The target is the bacterial VapC45 PIN like domain-containing protein.

Target sequence: MTPARFLLDRSVGGRALVSRLREANWDVRTLAEAYGDARAQTMRDEEWISEGTLAGFILVTKDHRVATRPLEAQAIHAAGARVVTFARGDITAATMGDMCLEFAEALHNLARANPPFVISLSRGGLRRKKLYFP

Starting minibinder sequence: QPNLTLEELLDIVENLSDSEYEQLKNESDDAIDALKEGVDDDDLSPEKDRAVRAIVRFRYLLAVKRGDKKIVREAAEAYLQALRAAQ

The predicted pose of the binder on its target:
Amino acid sequence: MTPARFLLDRSVGGRALVSRLREANWDVRTLAEAYGDARAQTMRDEEWISEGTLAGFILVTKDHRVATRPLEAQAIHAAGARVVTFARGDITAATMGDMCLEFAEALHNLARANPPFVISLSRGGLRRKKLYFP
Amino acid sequence: QPNLTLEELLDIVENLSDSEYEQLKNESDDAIDALKEGVDDDDLSPEKDRAVRAIVRFRYLLAVKRGDKKIVREAAEAYLQALRAAQ
Repeated sequence: MTPARFLLDRSVGGRALVSRLREANWDVRTLAEAYGDARAQTMRDEEWISEGTLAGFILVTKDHRVATRPLEAQAIHAAGARVVTFARGDITAATMGDMCLEFAEALHNLARANPPFVISLSRGGLRRKKLYFP
Repeated sequence: QPNLTLEELLDIVENLSDSEYEQLKNESDDAIDALKEGVDDDDLSPEKDRAVRAIVRFRYLLAVKRGDKKIVREAAEAYLQALRAAQ
């Protein structure tokens, strides 16, 4: 049984969301925790996708357009990444936390789903997004 | 813009500054959102799916192959054709 480990990018890795998920016993890390503060500030999107995937993480980002951003979509495809995003770009940390906890079982089950994928999370649940790599 | 001629589009992209490229990225994101509005990805029409794909490819080639005028011209042609077909 593959455990679910989550890597949060800069857009979602603020203290509020991280603390809330850890209190719920999620295995979560920020980019800064995984790679150090300096590197976390400068990692390119394709770089964190590749390295986070190699390290065995499910990747979490606020970027609801990630599946149509060419460099990111290419990196997701090439690395075989498991990506979770949110359906709205203006979502708050409180709302992200609410949705993550509501759908916790489904999100943890993604560790066993066949990559690559981009899953968009909303109040209605998980929805697969079509990946548009170049 | 589907109204642009190929030559007008190529004039625009040939002289892009970094800030103009960032604006083009934002506009392409908005165009993709508009094409996908109100529909799940699985339900997107073939014409709109091709338009999204053409936008993504054109933006990619502008990011990594902008100096290759032949490749950029071919991608721009495909981009305009796909946008017109999606209208």

Every structure here, and every gain, loss or lack of change in binding, is computed rather than measured.

What consequence would you predict for target engagement if the starting binder, our template, takes the mutation D49Q? Probably weaker engagement. In helix 3, the binder's D49 forms a salt bridge with target K130, and both hydrogen-bonds to and rests against target Y132. Glutamine makes only a hydrogen bond to K130. A new hydrogen bond from binder D33 to target H64 apparently cannot compensate. The template changes only when a variant surpasses it, so D49 stays.

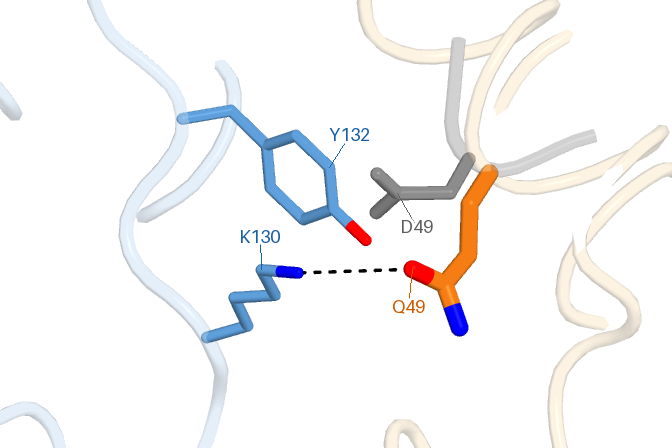
D49Q beside target K130 and Y132, with the old side chain gray, the new one orange and target residues blue. In every panel, a dashed line is a polar contact in that particular model; the discussion ignores those that don't recur across predictions.

What is the expected binding outcome of I32M+V56T? Probably greatly diminished binding. Binder I32, in helix 2, lies against target T68, while V56, in helix 3, meets target T68, P70 and Y132. The variant cannot be placed reliably on the target, and this trial cannot divide the blame between the mutations.

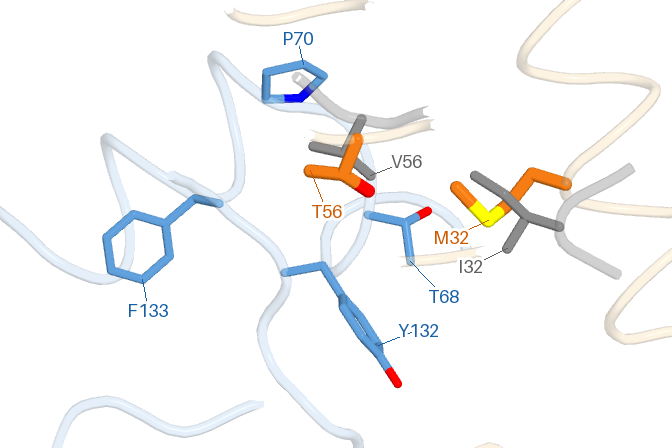
I32M+V56T with target T68, P70, Y132 and F133.

Does the I32S variant outperform the template at binding? No, it is predicted to underperform badly. Serine only grazes target T68, where isoleucine packs, and added contact between binder D33 and target R65 does not rescue it. The position seems to need more nonpolar bulk than serine offers.

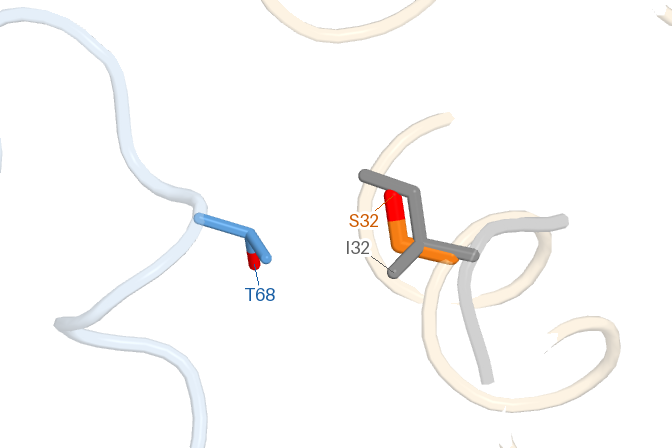
I32S with target T68.

How would binding shift if the binder took on D41W+D49I? It would likely weaken sharply. From a binder loop, D41 lies against target K129 and K130, forming a salt bridge with the first and a hydrogen bond to the backbone of the second. Together the mutations remove an acidic partner from each lysine, which may be why no dependable model of the complex emerges.

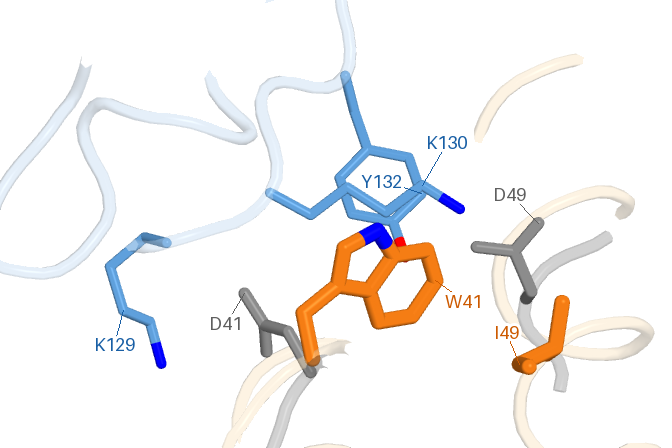
D41W+D49I laid onto the template's pose, with target K129, K130 and Y132.

What would you predict for target engagement with D49W? Probably much weaker engagement. Tryptophan cannot reproduce aspartate's salt bridge to target K130, and its rings may crowd target Y132, although the modelled complex is too uncertain to show this.

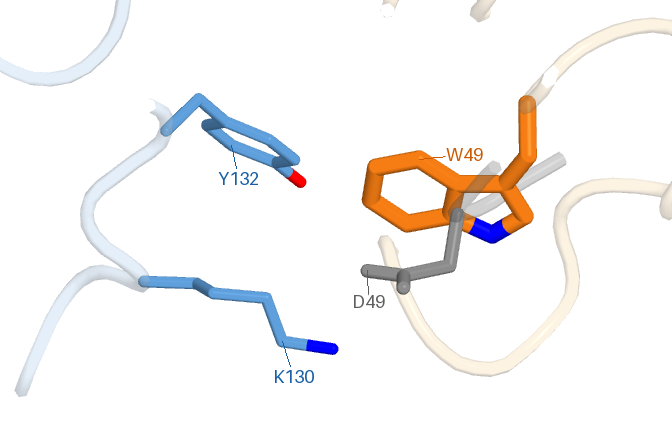
D49W with target K130 and Y132.

What binding outcome is expected of V56E? Probably severely diminished binding, with no trustworthy placement on the target. Valine nestles among target T68, P70 and Y132. Glutamate would presumably have to shed water to enter this largely nonpolar patch, and none of those three residues can balance its charge.

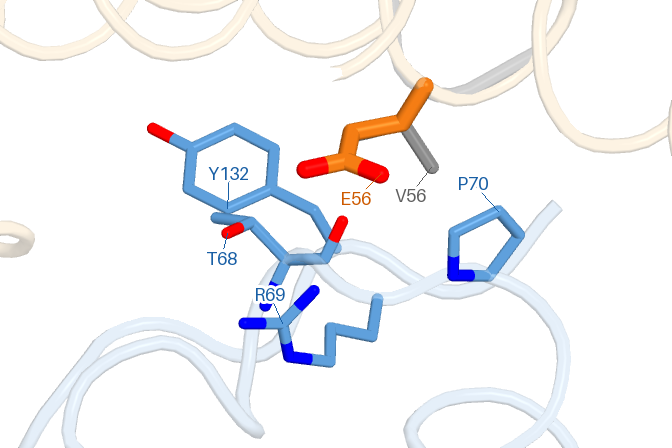
V56E laid onto the template's pose, with target T68, R69, P70 and Y132.

Does the V56W variant outperform the template? No, its predicted binding is far poorer, and its position on the target is uncertain. Tryptophan is hydrophobic but much larger than valine, so the space between target T68, P70 and Y132 appears to select for size as well as chemistry.

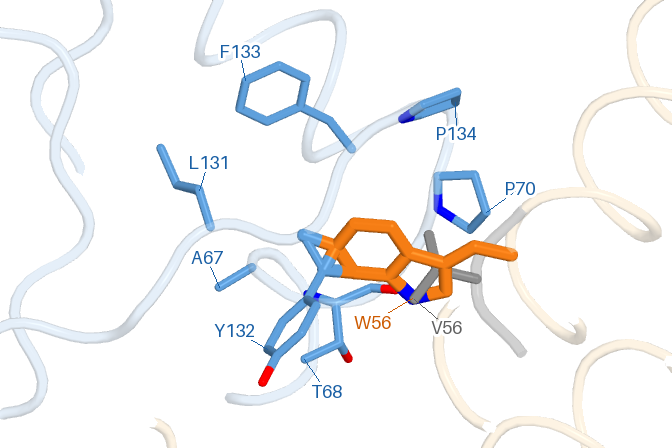
V56W with target T68, P70, Y132 and their neighbours.

How would binding shift with D41Y+L44W? It would likely weaken greatly. Tyrosine gives up the charge that pairs binder D41 with target K129, while tryptophan enlarges the binder's loop residue L44, which only brushes target Y132. Lost charge, added bulk or both could be responsible, and there is no reliable structure to decide.

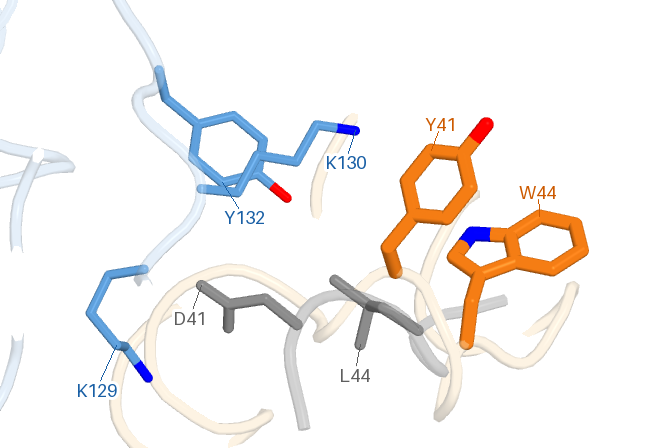
D41Y+L44W laid onto the template's pose, with target K129, K130 and Y132.

What consequence would D30M+K36E have for target engagement? Probably little change. Both positions lie in binder helix 2. Methionine loses the salt bridge from D30 to target R65. Glutamate removes a positive charge from beside target K129, but only skims that lysine and target T68 and Y132. The effects may cancel, or both may be small, and neither mutation is kept.

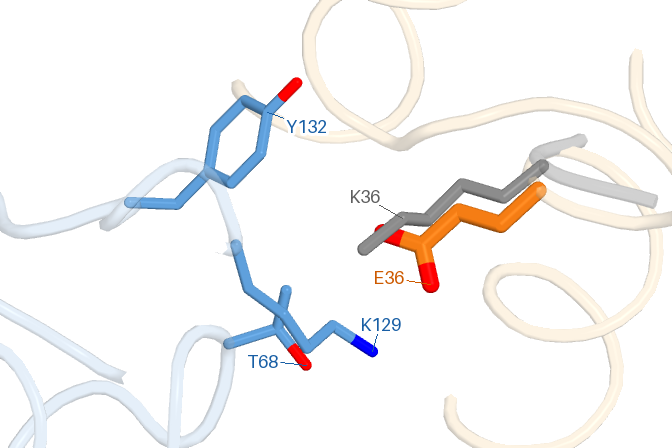
K36E with target T68, K129 and Y132.

What is the expected binding outcome of D40N? Probably improved binding, and this variant becomes the template. In the binder's loop, a salt bridge to target R127 gives way to a hydrogen bond with the same arginine. Elsewhere, binder D29 and D30 lose their salt bridges to target R65. These contacts do not explain the gain, though they suggest that a neutral polar partner is enough for R127.

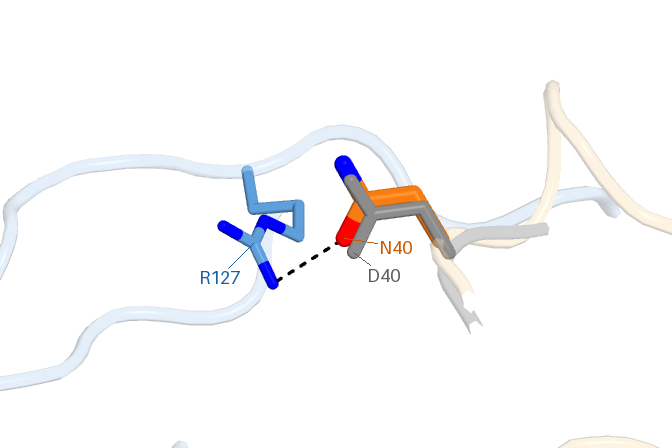
D40N with target R127.

Does the N40H+D41N variant outperform this template at binding? No, they are predicted to perform alike, and the template stands. Histidine makes only faint contact with target R127, and binder N41 takes over the hydrogen bond, leaving target K129 and K130. Binder D42 steps in with a salt bridge to K129, packing against K130 and a hydrogen bond to its backbone. A neighbouring aspartate thus seems able to cover for D41.

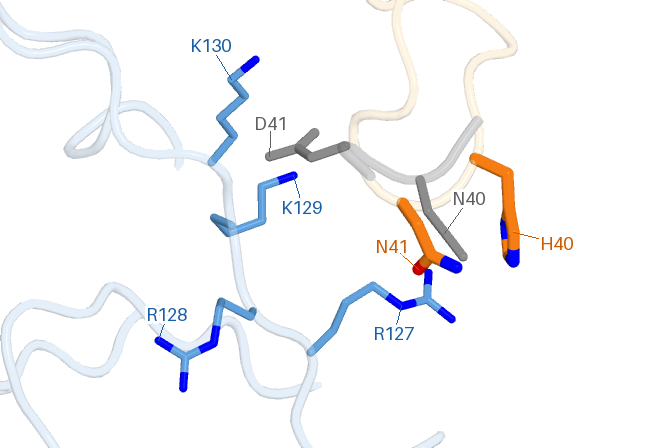
N40H+D41N with target R127, R128, K129 and K130.

How would binding shift if the template, now carrying N40, took on D49Q? It would likely weaken a great deal. This time glutamine lies against target K130 and keeps the hydrogen bond to target Y132, and binder D29 regains its salt bridge to target R65. What both glutamine variants lack is the salt bridge to K130, which points to the importance of the negative charge.

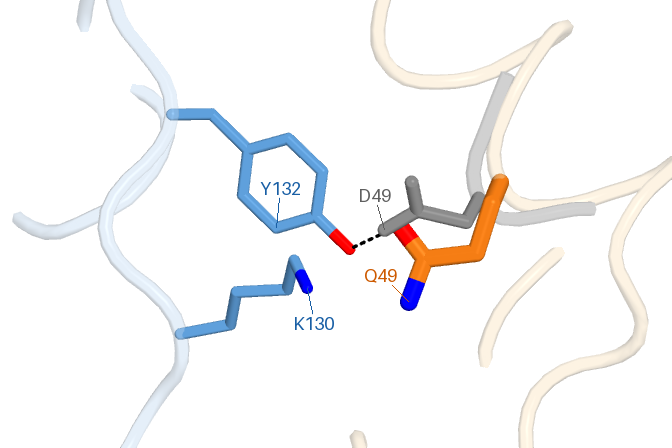
D49Q with target K130 and Y132.

What would you predict for engagement after D49M? Probably far weaker engagement, with no credible bound arrangement. Methionine is flexible and slimmer than tryptophan, but it too lacks the carboxylate that links target K130 and Y132. Hydrophobic contact seems a poor substitute for those polar bonds.

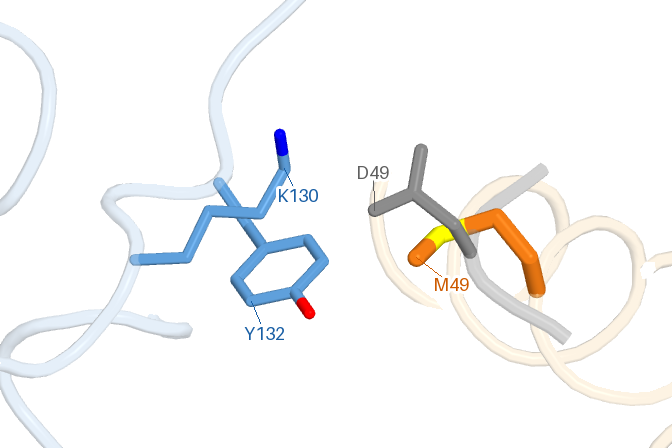
D49M with target K130 and Y132.

What binding outcome is expected of D30E+R53W? Probably improved binding, and both mutations enter the template. In binder helix 3, R53 rests on target Y132 but holds its positive charge near target K130. Tryptophan keeps the Y132 contact, removes the like charge and also reaches target F133. Binder position 30 has no lasting target contact before or after, so R53W is the likelier cause, though the trial does not isolate it.

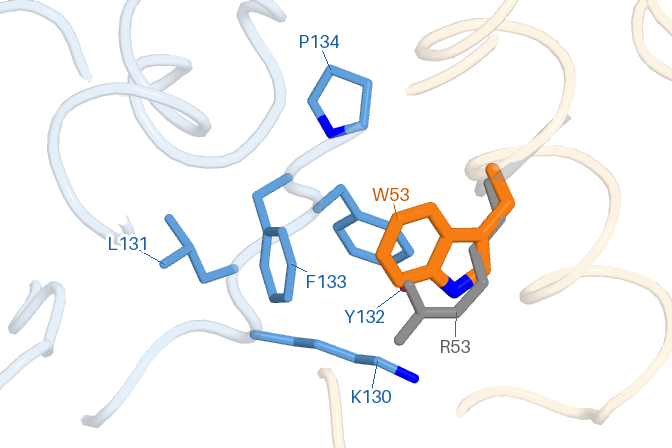
R53W with target K130, L131, Y132, F133 and P134.

Does the V52T+V56L variant outperform the template? No, it is predicted to bind far less well, and its placement is unreliable. Binder V52, in helix 3, leans on target Y132, while V56 now meets target T68, P70, Y132 and P134. Threonine adds a hydroxyl to one nonpolar contact and leucine lengthens the other. Either could upset a close fit.

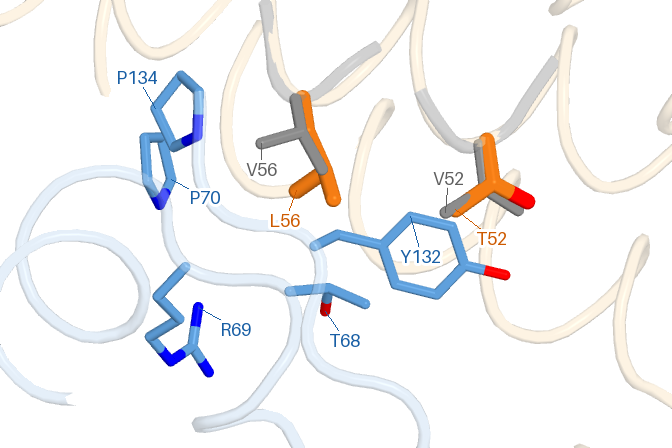
V52T+V56L laid onto the template's pose, with target T68, R69, P70, Y132 and P134.

How would binding shift with D41W alone? It would likely weaken steeply, with no convincing model of the complex. Tryptophan cannot form the salt bridge to target K129, and probably forfeits the hydrogen bond to the backbone of target K130. Since the variant carrying N41 holds its ground, a large ring may also keep binder D42 from standing in.

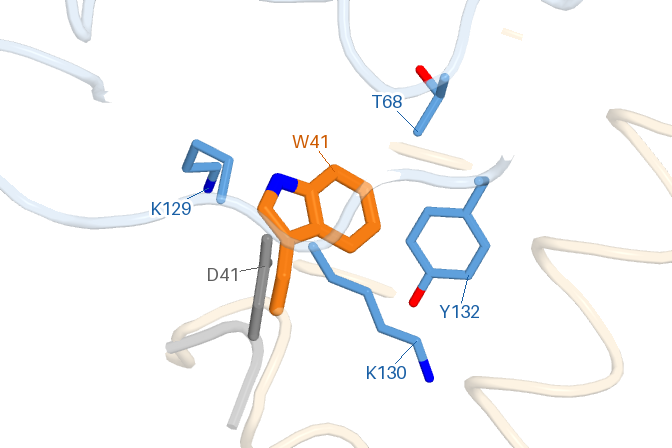
D41W laid onto the template's pose, with target T68, K129, K130 and Y132.

What consequence would D41E+A63L have for engagement? Probably little or none, so neither mutation is kept. Glutamate preserves the salt bridge to target K129 and the hydrogen bond to the backbone of target K130, losing only the packing against K130. In binder helix 3, leucine retains alanine's contact with target L71 and adds target P70. Keeping the loop's polar bonds plausibly explains the tolerance.

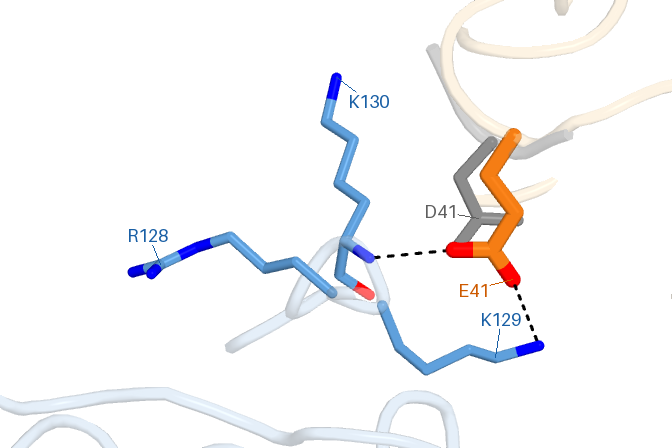
D41E with target R128, K129 and K130.

What is the expected binding outcome of D49E? Probably diminished binding. Glutamate keeps the salt bridge to target K130 and the hydrogen bond to target Y132, and even packs against both, so the contacts do not account for the loss. Perhaps the longer, more flexible side chain costs more to hold in place.

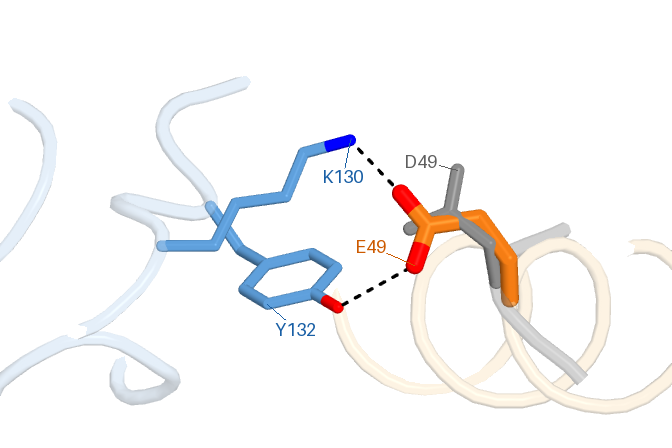
D49E with target K130 and Y132.

Does the W53L variant outperform the template at binding? No, it is predicted to fall far short, and it cannot be positioned with any certainty. Leucine, like tryptophan, puts no positive charge near target K130, so removing that charge appears insufficient. A broad, flat side chain seems better able to span target Y132 and F133 than a short, branched one.

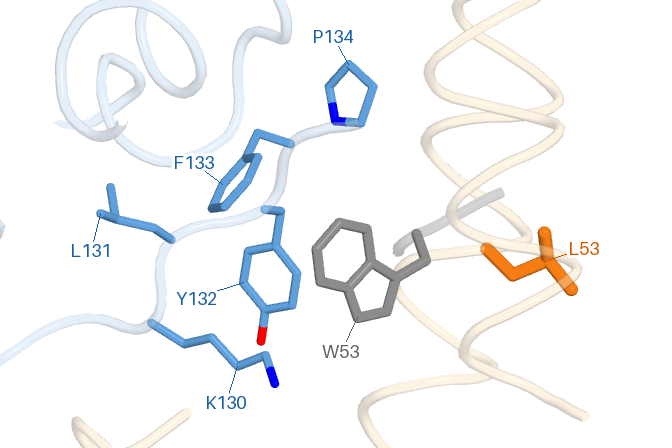
W53L with target K130, L131, Y132, F133 and P134.

The best design overall carries D30E+D40N+R53W and is predicted to bind far better than the starting binder.

Final minibinder sequence: QPNLTLEELLDIVENLSDSEYEQLKNESDEAIDALKEGVNDDDLSPEKDRAVWAIVRFRYLLAVKRGDKKIVREAAEAYLQALRAAQ

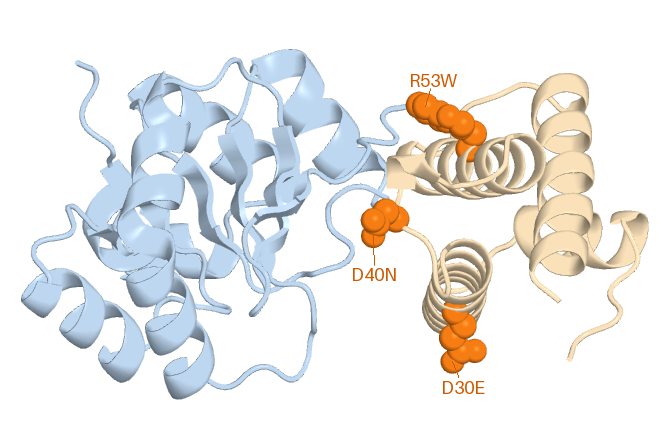
The whole final complex, with the target pale blue, the binder pale orange and the side chains that differ from the start as orange spheres.

The predictions favor a binder that meets the target's loop lysines with well-placed acids. At binder position 49, facing target K130 and Y132, aspartate beats every replacement tried, even glutamate. Target K129 and the K130 backbone call for an acid in the binder's loop, whether D41, E41 or the neighbouring D42. Not every basic residue needs one, however: opposite target R127, neutral N40 is preferred to aspartate.

The predictions also favor closely fitted nonpolar contacts, with binder I32 on target T68, V52 on target Y132, a compact V56 among target T68, P70, Y132 and P134, and a broad W53 across target Y132 and F133. They argue against aromatic rings at binder position 41, uncharged residues at 49, serine at 32, leucine at 53, and charge or much added bulk at 56.